A nanobody against the NRPS docking domains Kj12C-NDD and Kj12B-CDD

The target is NRPS Kj12C-NDD, NRPS Kj12B-CDD, from Xenorhabdus stockiae.

Target sequence: GIDAAQIVDEALEQGITLFVVNNRLQYETSRDSIPTELLNKWKQHKQELIDFLNQLDSEEQTKGSGSGSGSGSGSLLKEKRKHFQAEQNSSQEYLRGEI

Starting nanobody, numbered sequentially rather than by an antibody scheme: QVQLVESGGGLVQAGDSLRLSCAASGRISYLYREAWFRQAPGKEREFVAAIRWIISKPYYADSVRGRFTISKDNAKNTVNLRMNSLKSEDTAIYYCAATGIGNREHSFPEENYYYWGQGTQVTVSS

Co-folded model of the target and the binder:
């Protein structure tokens, strides 16, 4: 059967990122549109893709490296909110949607 | 499986420009976002700028907007931070960080980045 990694790789080759937010499968791309056959394939394998992306995130979280340090206080919350606003305020056009 | 290496730090005068680079190697096809963070002495690490890997969409902290530019060189797999109009307040260790595709529900900025470089010192004297 079709492998979730192959579907994710296929999307990436087409310039489309698949990811999960609130346990829902989403995409983003600078393309003008999503090929219908890709969209149908993602819908058909939605739960398998969600499971793969969650597994991938879990594996990365346990194997990460570098000098990151966790905690902040109120200033971390301010930085988090500013980070969010900067992402939303970008004027570059792109498509984002839920599958 | 992703390695990040920063370069370009140094000592400059206020008003000068400086360019930092972050080279990514390993399994980079699954990268979602690369970012620069910085940490000044006695302060918490803070977000500076980030860029989406595939769509190359940049975003910035308010303190650097208009002065810093983040960009990606797809041929070299590097992310660059051009810093103009540097101020003494920009003095810090600058870290390159990256996160992969996957789940975005755990969205504290630093906790969302799984790969980190060693850091490069930027010192701005007045």
């Amino acid at each position: 059967g079709i492998d979730a990694a192959q579907i994710v790789d296929e999307a990436l080759e087409q310039g489309i990122t698949l990811f999960v937010v609130n346990n829902r499968l989403q995409y983003e791309t600078s393309r003008d549109s999503i090929p219908t056959e890709l969209l149908n394939k993602w819908k058909q394998h939605k739960q398998e893709l969600i499971d793969f992306l969650n597994q991938l995130d879990s594996e990365e979280q346990t194997k990460g490296s570098g000098s990151g340090s966790g905690s902040g206080s109120g200033s971390l919350l301010k930085e988090k909110r500013k980070h969010f606003q900067a992402e939303q305020n970008s004027s570059q056009e792109y498509l984002r949607g839920e599958i | 499986q992703v390695q990040l290496v920063e370069s370009g730090g140094g000592l400059v005068q206020a008003g000068d420009s400086l360019r930092l680079s972050c080279a990514a190697s390993g399994r980079i096809s699954y990268l979602y976002r690369e970012a620069w963070f910085r940490q000044a002495p006695g302060k918490e690490r803070e977000f500076v700028a980030a860029i989406r890997w595939i769509i190359s969409k940049p975003y910035y902290a308010d303190s650097v907007r208009g002065r810093f530019t983040i960009s990606k060189d797809n041929a070299k797999n590097t992310v660059n931070l051009r810093m103009n109009s540097l101020k003494s307040e920009d003095t810090a260790i600058y870290y390159c960080a990256a996160t992969g595709i996957g789940n975005r529900e755990h969205s504290f900025p630093e906790e969302n980045y799984y790969y980190w470089g060693q850091g490069t010192q930027v010192t701005v004297s007045s």

All structures and binding outcomes here are computed predictions, with no affinity measurements behind them.

Variant 1. N103W + Y115R changes CDR3 of the starting nanobody, which serves as the template until a variant improves on it. N103 lies against target V20 and D57 and hydrogen-bonds to N54, while Y115 contacts and hydrogen-bonds to target E60. The calculation strongly disfavors the pair. No reliable binding mode emerges, and the damage cannot be assigned to either change.

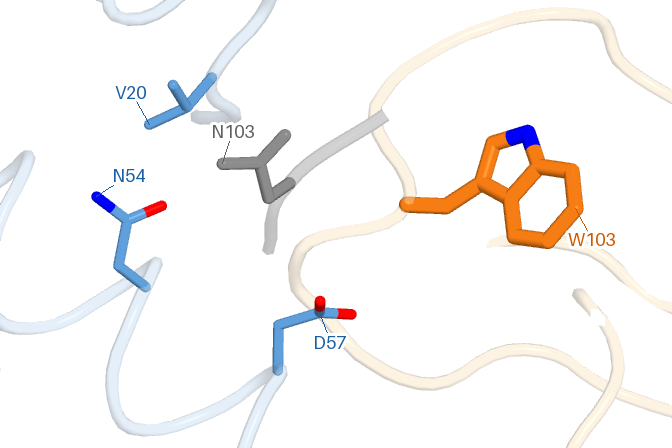
N103W with the variant laid onto the earlier pose, showing the old side chain in gray, the new one in orange, and target V20, N54 and D57 in blue. Only one of the repeated predictions is pictured each time, with dashes for its possible hydrogen bonds; a bond that most other predictions lack is treated as absent in the text.

Variant 2. S29R + E110Y replaces two marginal residues: S29 in CDR1 grazes target L12, and E110 in CDR3 grazes target S69. This is a better predicted binder and becomes the template. R29 forms a salt bridge with target D9, whereas Y110 only brushes E79. Binder R27 also pairs with target E59. Charge matching along these acidic helices is a plausible reason, though neither change is tested alone.

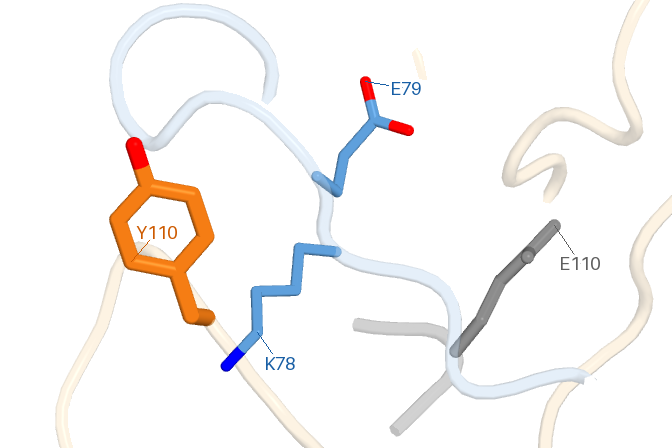
E110Y near target K78 and E79, with the old binder laid onto the new pose.

Variant 3. In K57Y + N112K, the CDR2 lysine being replaced rests on target S90 and Y94, bonds to the S90 backbone and pairs with E93. N112 in CDR3 has no stable partner. Predicted binding is essentially unchanged, and the template stays. Y57 keeps the packing without the polar bonds, while K112 gains a salt bridge to target D57, so losses and gains may cancel.

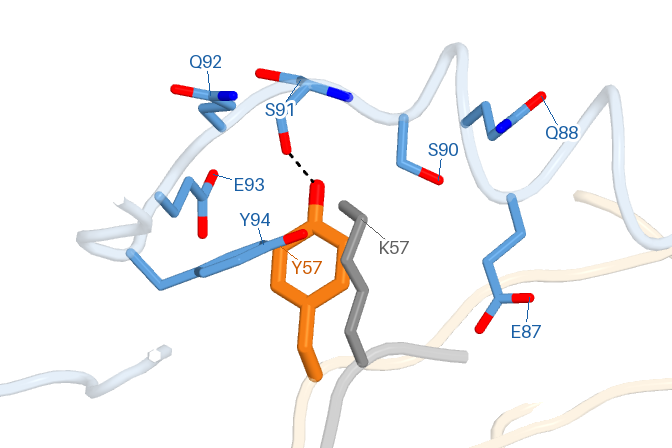
K57Y beside target S90, E93 and Y94.

Variant 4. I101L alters a CDR3 residue that sits against target T17, L53 and L56. The calculation favors it, and it is carried forward. In a shifted pose, L101 contacts target F19 and L53, and its backbone hydrogen-bonds to the V20 backbone and to D57. Binder Y32 also reaches F19. Leucine branches farther from the backbone than isoleucine, which probably lets the loop settle against the target strand.

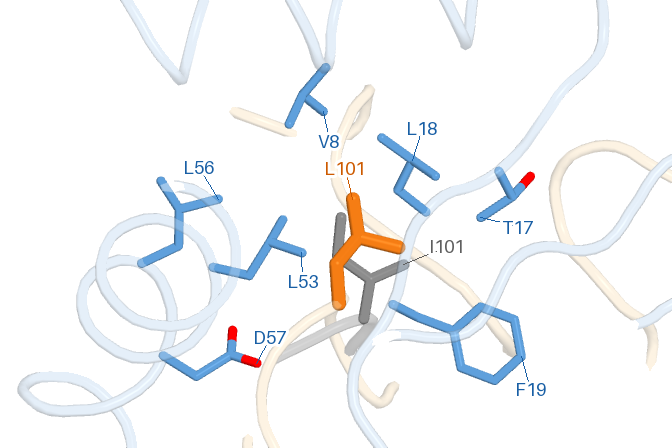
I101L among target T17, F19, L53, L56 and D57.

Variant 5. Y30I + E105D comes next. Y30 in CDR1 covers target V8, D9, L12 and L56 and hydrogen-bonds to D9; E105 in CDR3 barely reaches target N22. The result is a much poorer predicted binder, with no dependable pose, and is dropped. Y30I is the likelier cause, since isoleucine has neither the reach of the ring nor its hydroxyl.

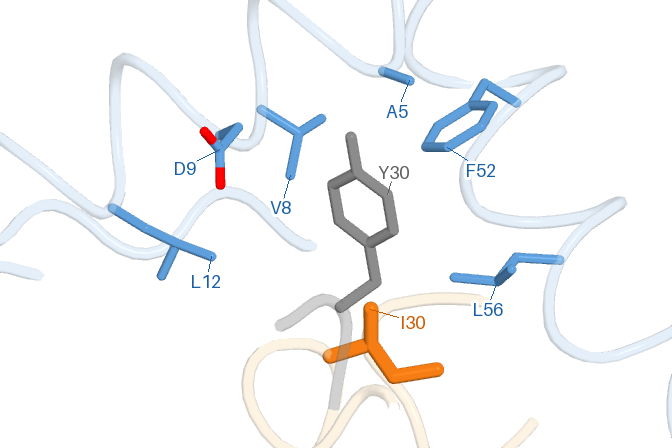
Y30I facing target V8, D9, L12 and L56.

Variant 6. Y30W + Y115N puts a larger ring on the same helical patch and replaces a tyrosine that now hydrogen-bonds to target D57 and leans on E60. This pair is heavily disfavored by the calculation, which cannot place the binder with confidence. Tryptophan may fit the patch badly, or asparagine may be too short to replace Y115. Both tyrosines stay.

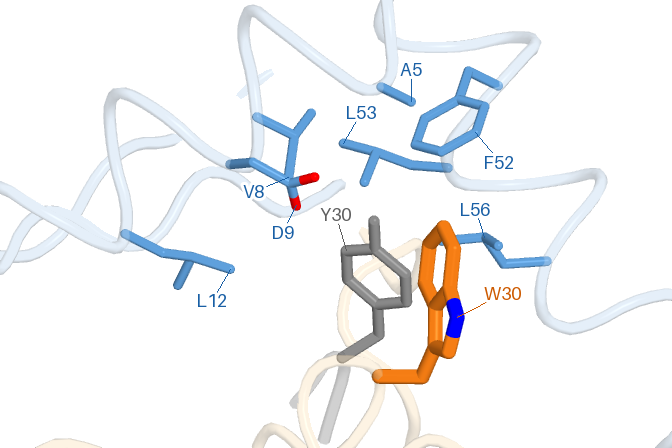
Y30W near target V8, D9, L12 and F52, with the variant laid onto the earlier pose.

Variant 7. R104F + F108M changes two CDR3 residues. R104 touches target V21 and makes backbone hydrogen bonds with V20 and N22, while F108 only skims target R81 and Q85. The variant is a poorer predicted binder and is set aside. F104 keeps the V20 bond, loses the N22 bond and lies on F19; M108 makes little contact. Binder Y32 and L101 both lose F19 as the pose moves, suggesting that the new ring displaces useful packing.

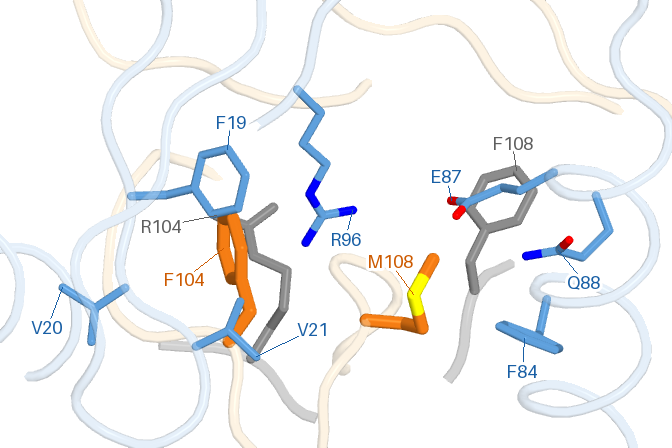
R104F and F108M with target F19, V20, V21, E87 and R96.

Variant 8. Y32D + R104V replaces the same arginine along with a CDR1 tyrosine that lies across target T17, F19 and E28 and hydrogen-bonds to E28. The calculation disfavors it by a wide margin. D32 barely meets T17, V104 barely meets V20, and binder Y115 loses its bond to target D57. Removing a ring and putting a negative charge near E28 could explain this, but the two changes are not separated.

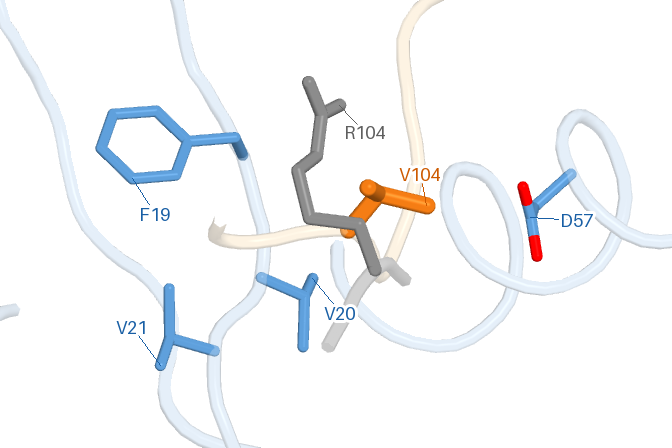
R104V near target F19, V20, V21 and D57.

Variant 9. S107A removes a hydroxyl from a CDR3 residue with no lasting target contact. It is a far poorer predicted binder and is not kept. A107 has no partner either, but the pose shifts and binder R104 loses its backbone bond to target N22. An effect on loop shape is possible; the contacts do not account for so large a drop.

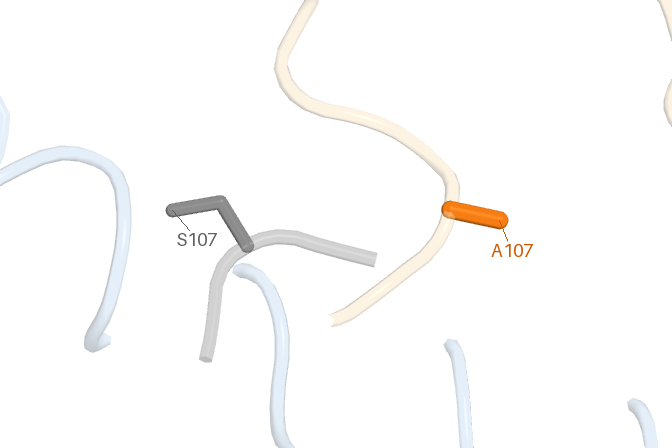
S107A with the old binder laid onto the new pose and no target residue close enough to draw.

Variant 10. Y32L + S107G revisits the tyrosine on target T17, F19 and E28 and the contact-free serine. The calculation has no real preference, so the template is retained. L32 touches all three residues without the hydrogen bond, and in the adjusted pose binder R33 pairs with target E28. Hydrophobic coverage may matter more at 32 than the hydroxyl does. Why glycine is tolerated at 107 here, when alanine alone is not, remains unclear.

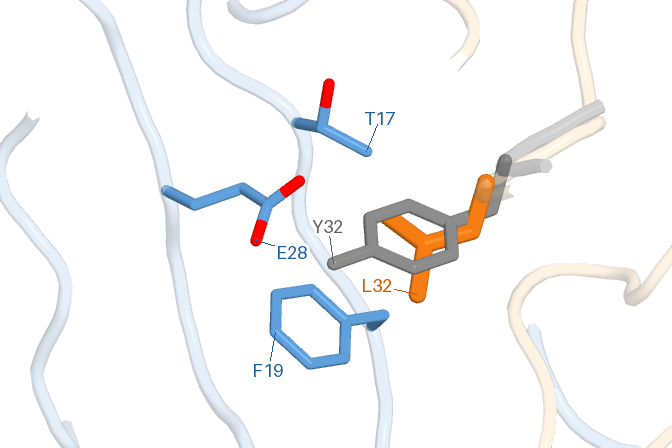
Y32L against target T17, F19 and E28.

Variant 11. In I55M + N103W, the outgoing CDR2 isoleucine contacts target E28 and Y94. N103 contacts target V20 and N23 and hydrogen-bonds with N22, N23 and N54. Predicted binding is about level, and neither change is adopted. M55 adds target T29, while W103 lies on F19 and V21 and makes backbone bonds with V20 and N22, apparently replacing one network with another. Tryptophan can therefore fit at 103, which casts suspicion on Y115R in variant 1, although the template differs.

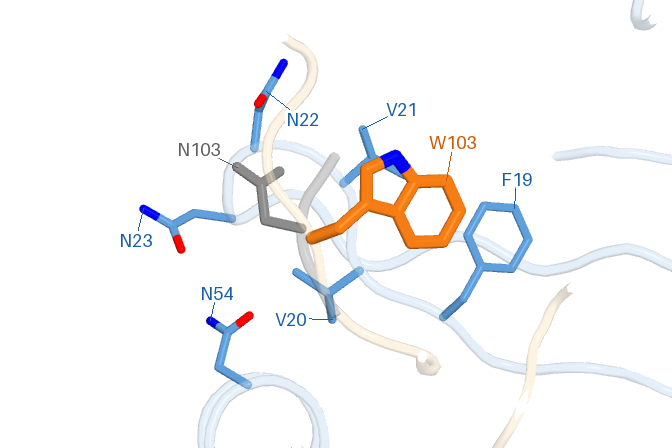
N103W beside target F19, V20, V21, N22, N23 and N54.

Variant 12. E105R + N112Y changes two peripheral CDR3 residues: E105 just brushes target N22, and N112 has no regular contact. The pair is disfavored by the calculation and dropped. The pose moves, R105 finds no steady partner, and Y112 picks up target L76. These contacts offer no clear reason for the decline.

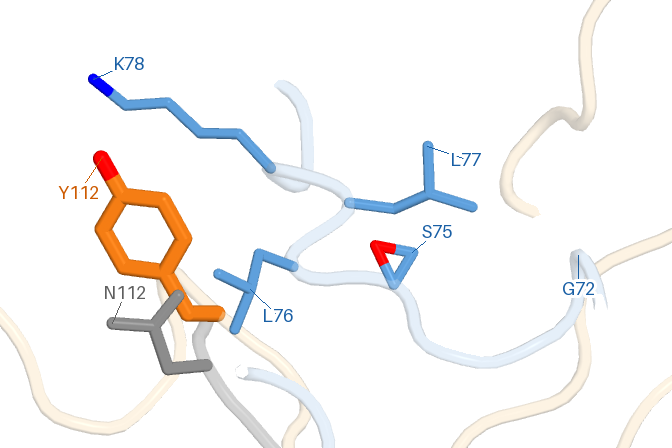
N112Y near target S75, L76 and L77.

Variant 13. G102R adds a long side chain to a CDR3 glycine whose backbone hydrogen-bonds to target D57. This gives a much poorer predicted binder, and the template stands. R102 only grazes target V20, L53, N54, D57 and S58. Its neighbor N103 gains a backbone bond to V20 but loses those to the N22 and N23 backbones. There seems to be little room for a side chain between the target's strand and helix.

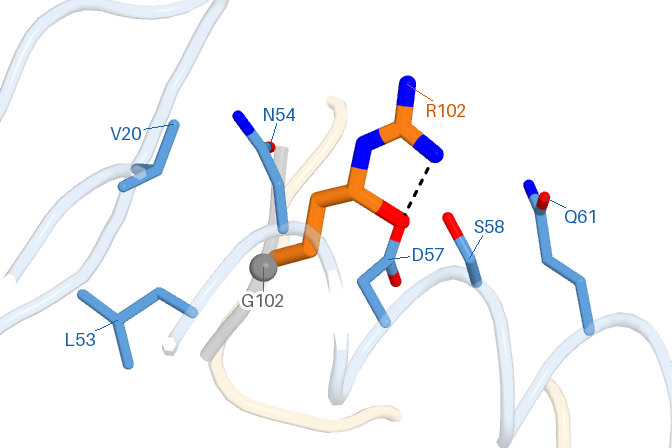
G102R among target V20, L53, N54, D57 and S58.

Variant 14. R27D + G102F reverses the charge of a CDR1 residue that now barely touches target L56, and again replaces the glycine bonded to target D57. The calculation strongly disfavors the combination and finds no trustworthy pose. Crowding at 102 would agree with variant 13, and an aspartate near acidic target E59 could add repulsion.

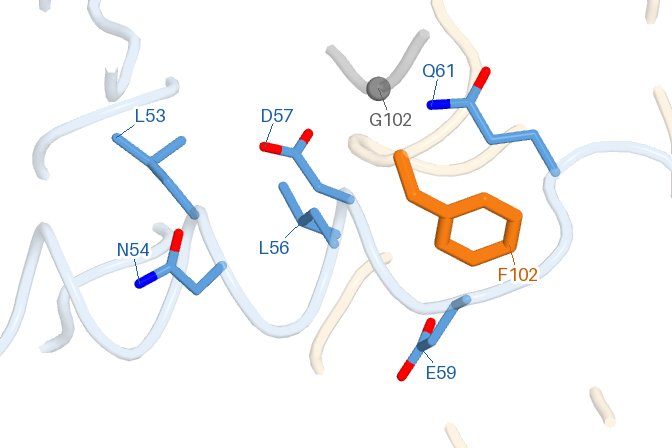
G102F near target L53, N54, L56 and D57.

Variant 15. I54H + K57I changes CDR2, where I54 rests on target L12 and K57 now touches only target Y94. The variant is a better predicted binder and becomes the template. H54 keeps L12, and I57 contacts target Q92 as well as Y94. With the pose shifted, binder R52 hydrogen-bonds to Y94. A snugger fit around that tyrosine may be responsible, but the credit belongs to the pair.

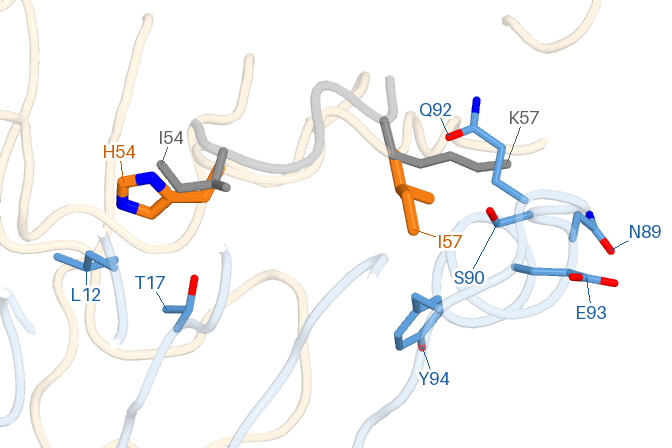
I54H and K57I with target L12, Q92 and Y94.

Variant 16. F108L shrinks a CDR3 side chain that contacts target F84 in this template. It makes no appreciable difference to predicted binding and is not carried forward. L108 touches target K80 instead. The partners of this position vary from model to model, which suggests a loose, peripheral contact.

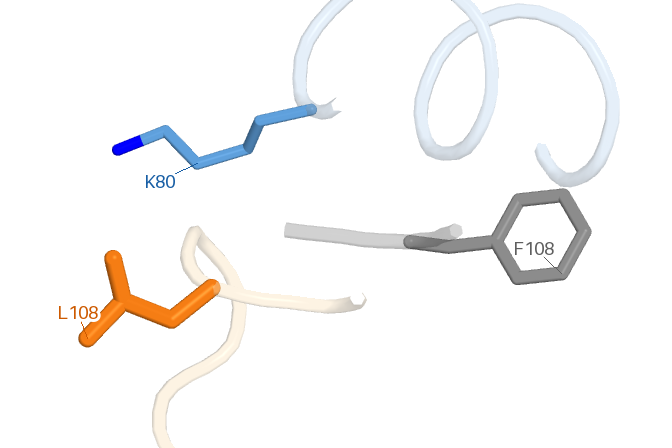
F108L beside target K80, with the old binder laid onto the new pose.

Variant 17. I55L + R104V replaces an isoleucine lying on target E28, T29 and Y94, and the arginine that touches target V21 and bonds to the V20 and N22 backbones. The calculation favors this pair, making it the template. L55 keeps the same partners. V104 contacts F19 and V21 and retains the V20 bond, while binder N103 gains its own backbone bond to V20 as the pose shifts. Valine suits extended backbones and may help here, though its effect is not isolated. Its presence also makes Y32D the likelier problem in variant 8.

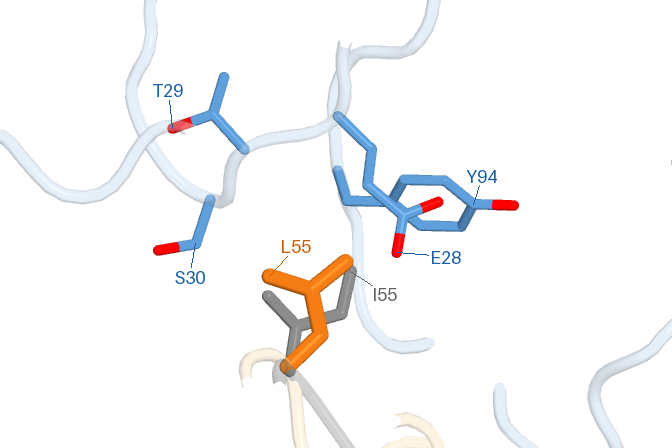
I55L against target E28, T29, S30 and Y94.

Variant 18. Y30Q + Y110R exchanges two tyrosines. Y30 spans target V8, D9, L12, F52 and L56, with its hydrogen bond to D9, and Y110 touches target G66. The outcome is a far poorer predicted binder, which is discarded. Q30 holds only L56, R110 has no stable contact, and binder Y115 lets go of target D57. Uncovering the hydrophobic patch is probably the main cost, consistent with the other replacements of Y30.

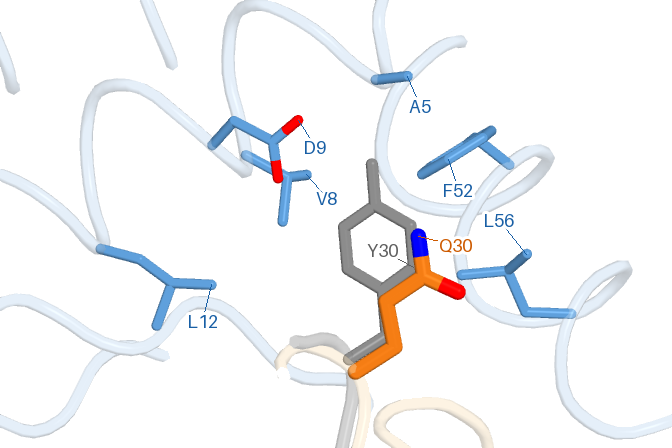
Y30Q facing target V8, D9, L12, F52 and L56.

Variant 19. G102I replaces the glycine, which in this template lightly touches target V20, L53 and N54. The change is strongly disfavored by the calculation. I102 reaches target F19 and makes a backbone bond to D57, but the pose shifts, binder N103 and V104 both lose their bonds to target V20, and N103 also loses N54. As with arginine, the added bulk seems to disturb the neighboring backbone contacts.

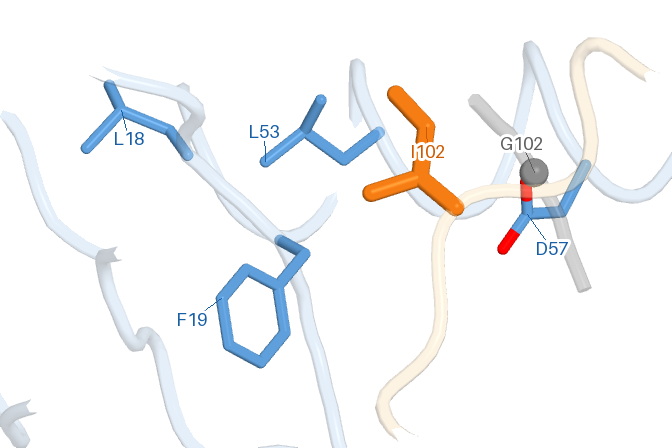
G102I near target L18, F19, L53 and D57, with the old binder laid onto the new pose.

The best design overall is variant 17, which carries S29R + I54H + I55L + K57I + I101L + R104V + E110Y. It is a far better predicted binder than the starting nanobody, and its interface is modelled with confidence.

Final sequence: QVQLVESGGGLVQAGDSLRLSCAASGRIRYLYREAWFRQAPGKEREFVAAIRWHLSIPYYADSVRGRFTISKDNAKNTVNLRMNSLKSEDTAIYYCAATGLGNVEHSFPYENYYYWGQGTQVTVSS

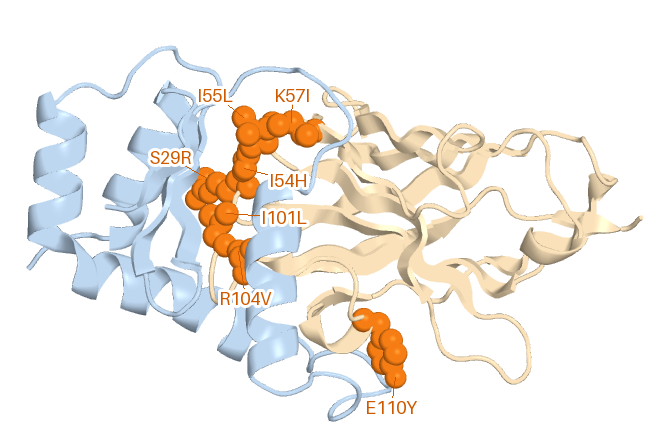
The final complex, with the target in pale blue, the binder in pale orange and the side chains that differ from the start as orange spheres.

The predictions favor a CDR3 that lies closely along the target strand at F19 to V21. Binder L101, N103 and V104 all make backbone hydrogen bonds with target V20, while leucine at 101 and valine at 104 cover F19 and, respectively, L53 and V21. Glycine is preferred at 102, where every replacement is strongly disfavored. Serine is the safest choice at 107, despite its lack of contacts.

On the target helices, the calculation favors tyrosine at binder position 30, covering V8, L12, F52 and L56 and bonding to D9, with R29 supplying a complementary charge. Tyrosine at 115 serves target D57 and E60. Every variant replacing Y30 or Y115 is a much poorer predicted binder, although each carries a second change.

Around target E28, binder position 32 appears to need an aromatic or hydrophobic side chain, with R52 providing the salt bridge. Aliphatic residues at 55 and 57 suit target Y94, and H54 sits on L12. The predictions argue against negative charge facing the target's acidic residues, small or polar substitutes for the interface tyrosines, and bulk that disturbs the CDR3 backbone bonds to the strand.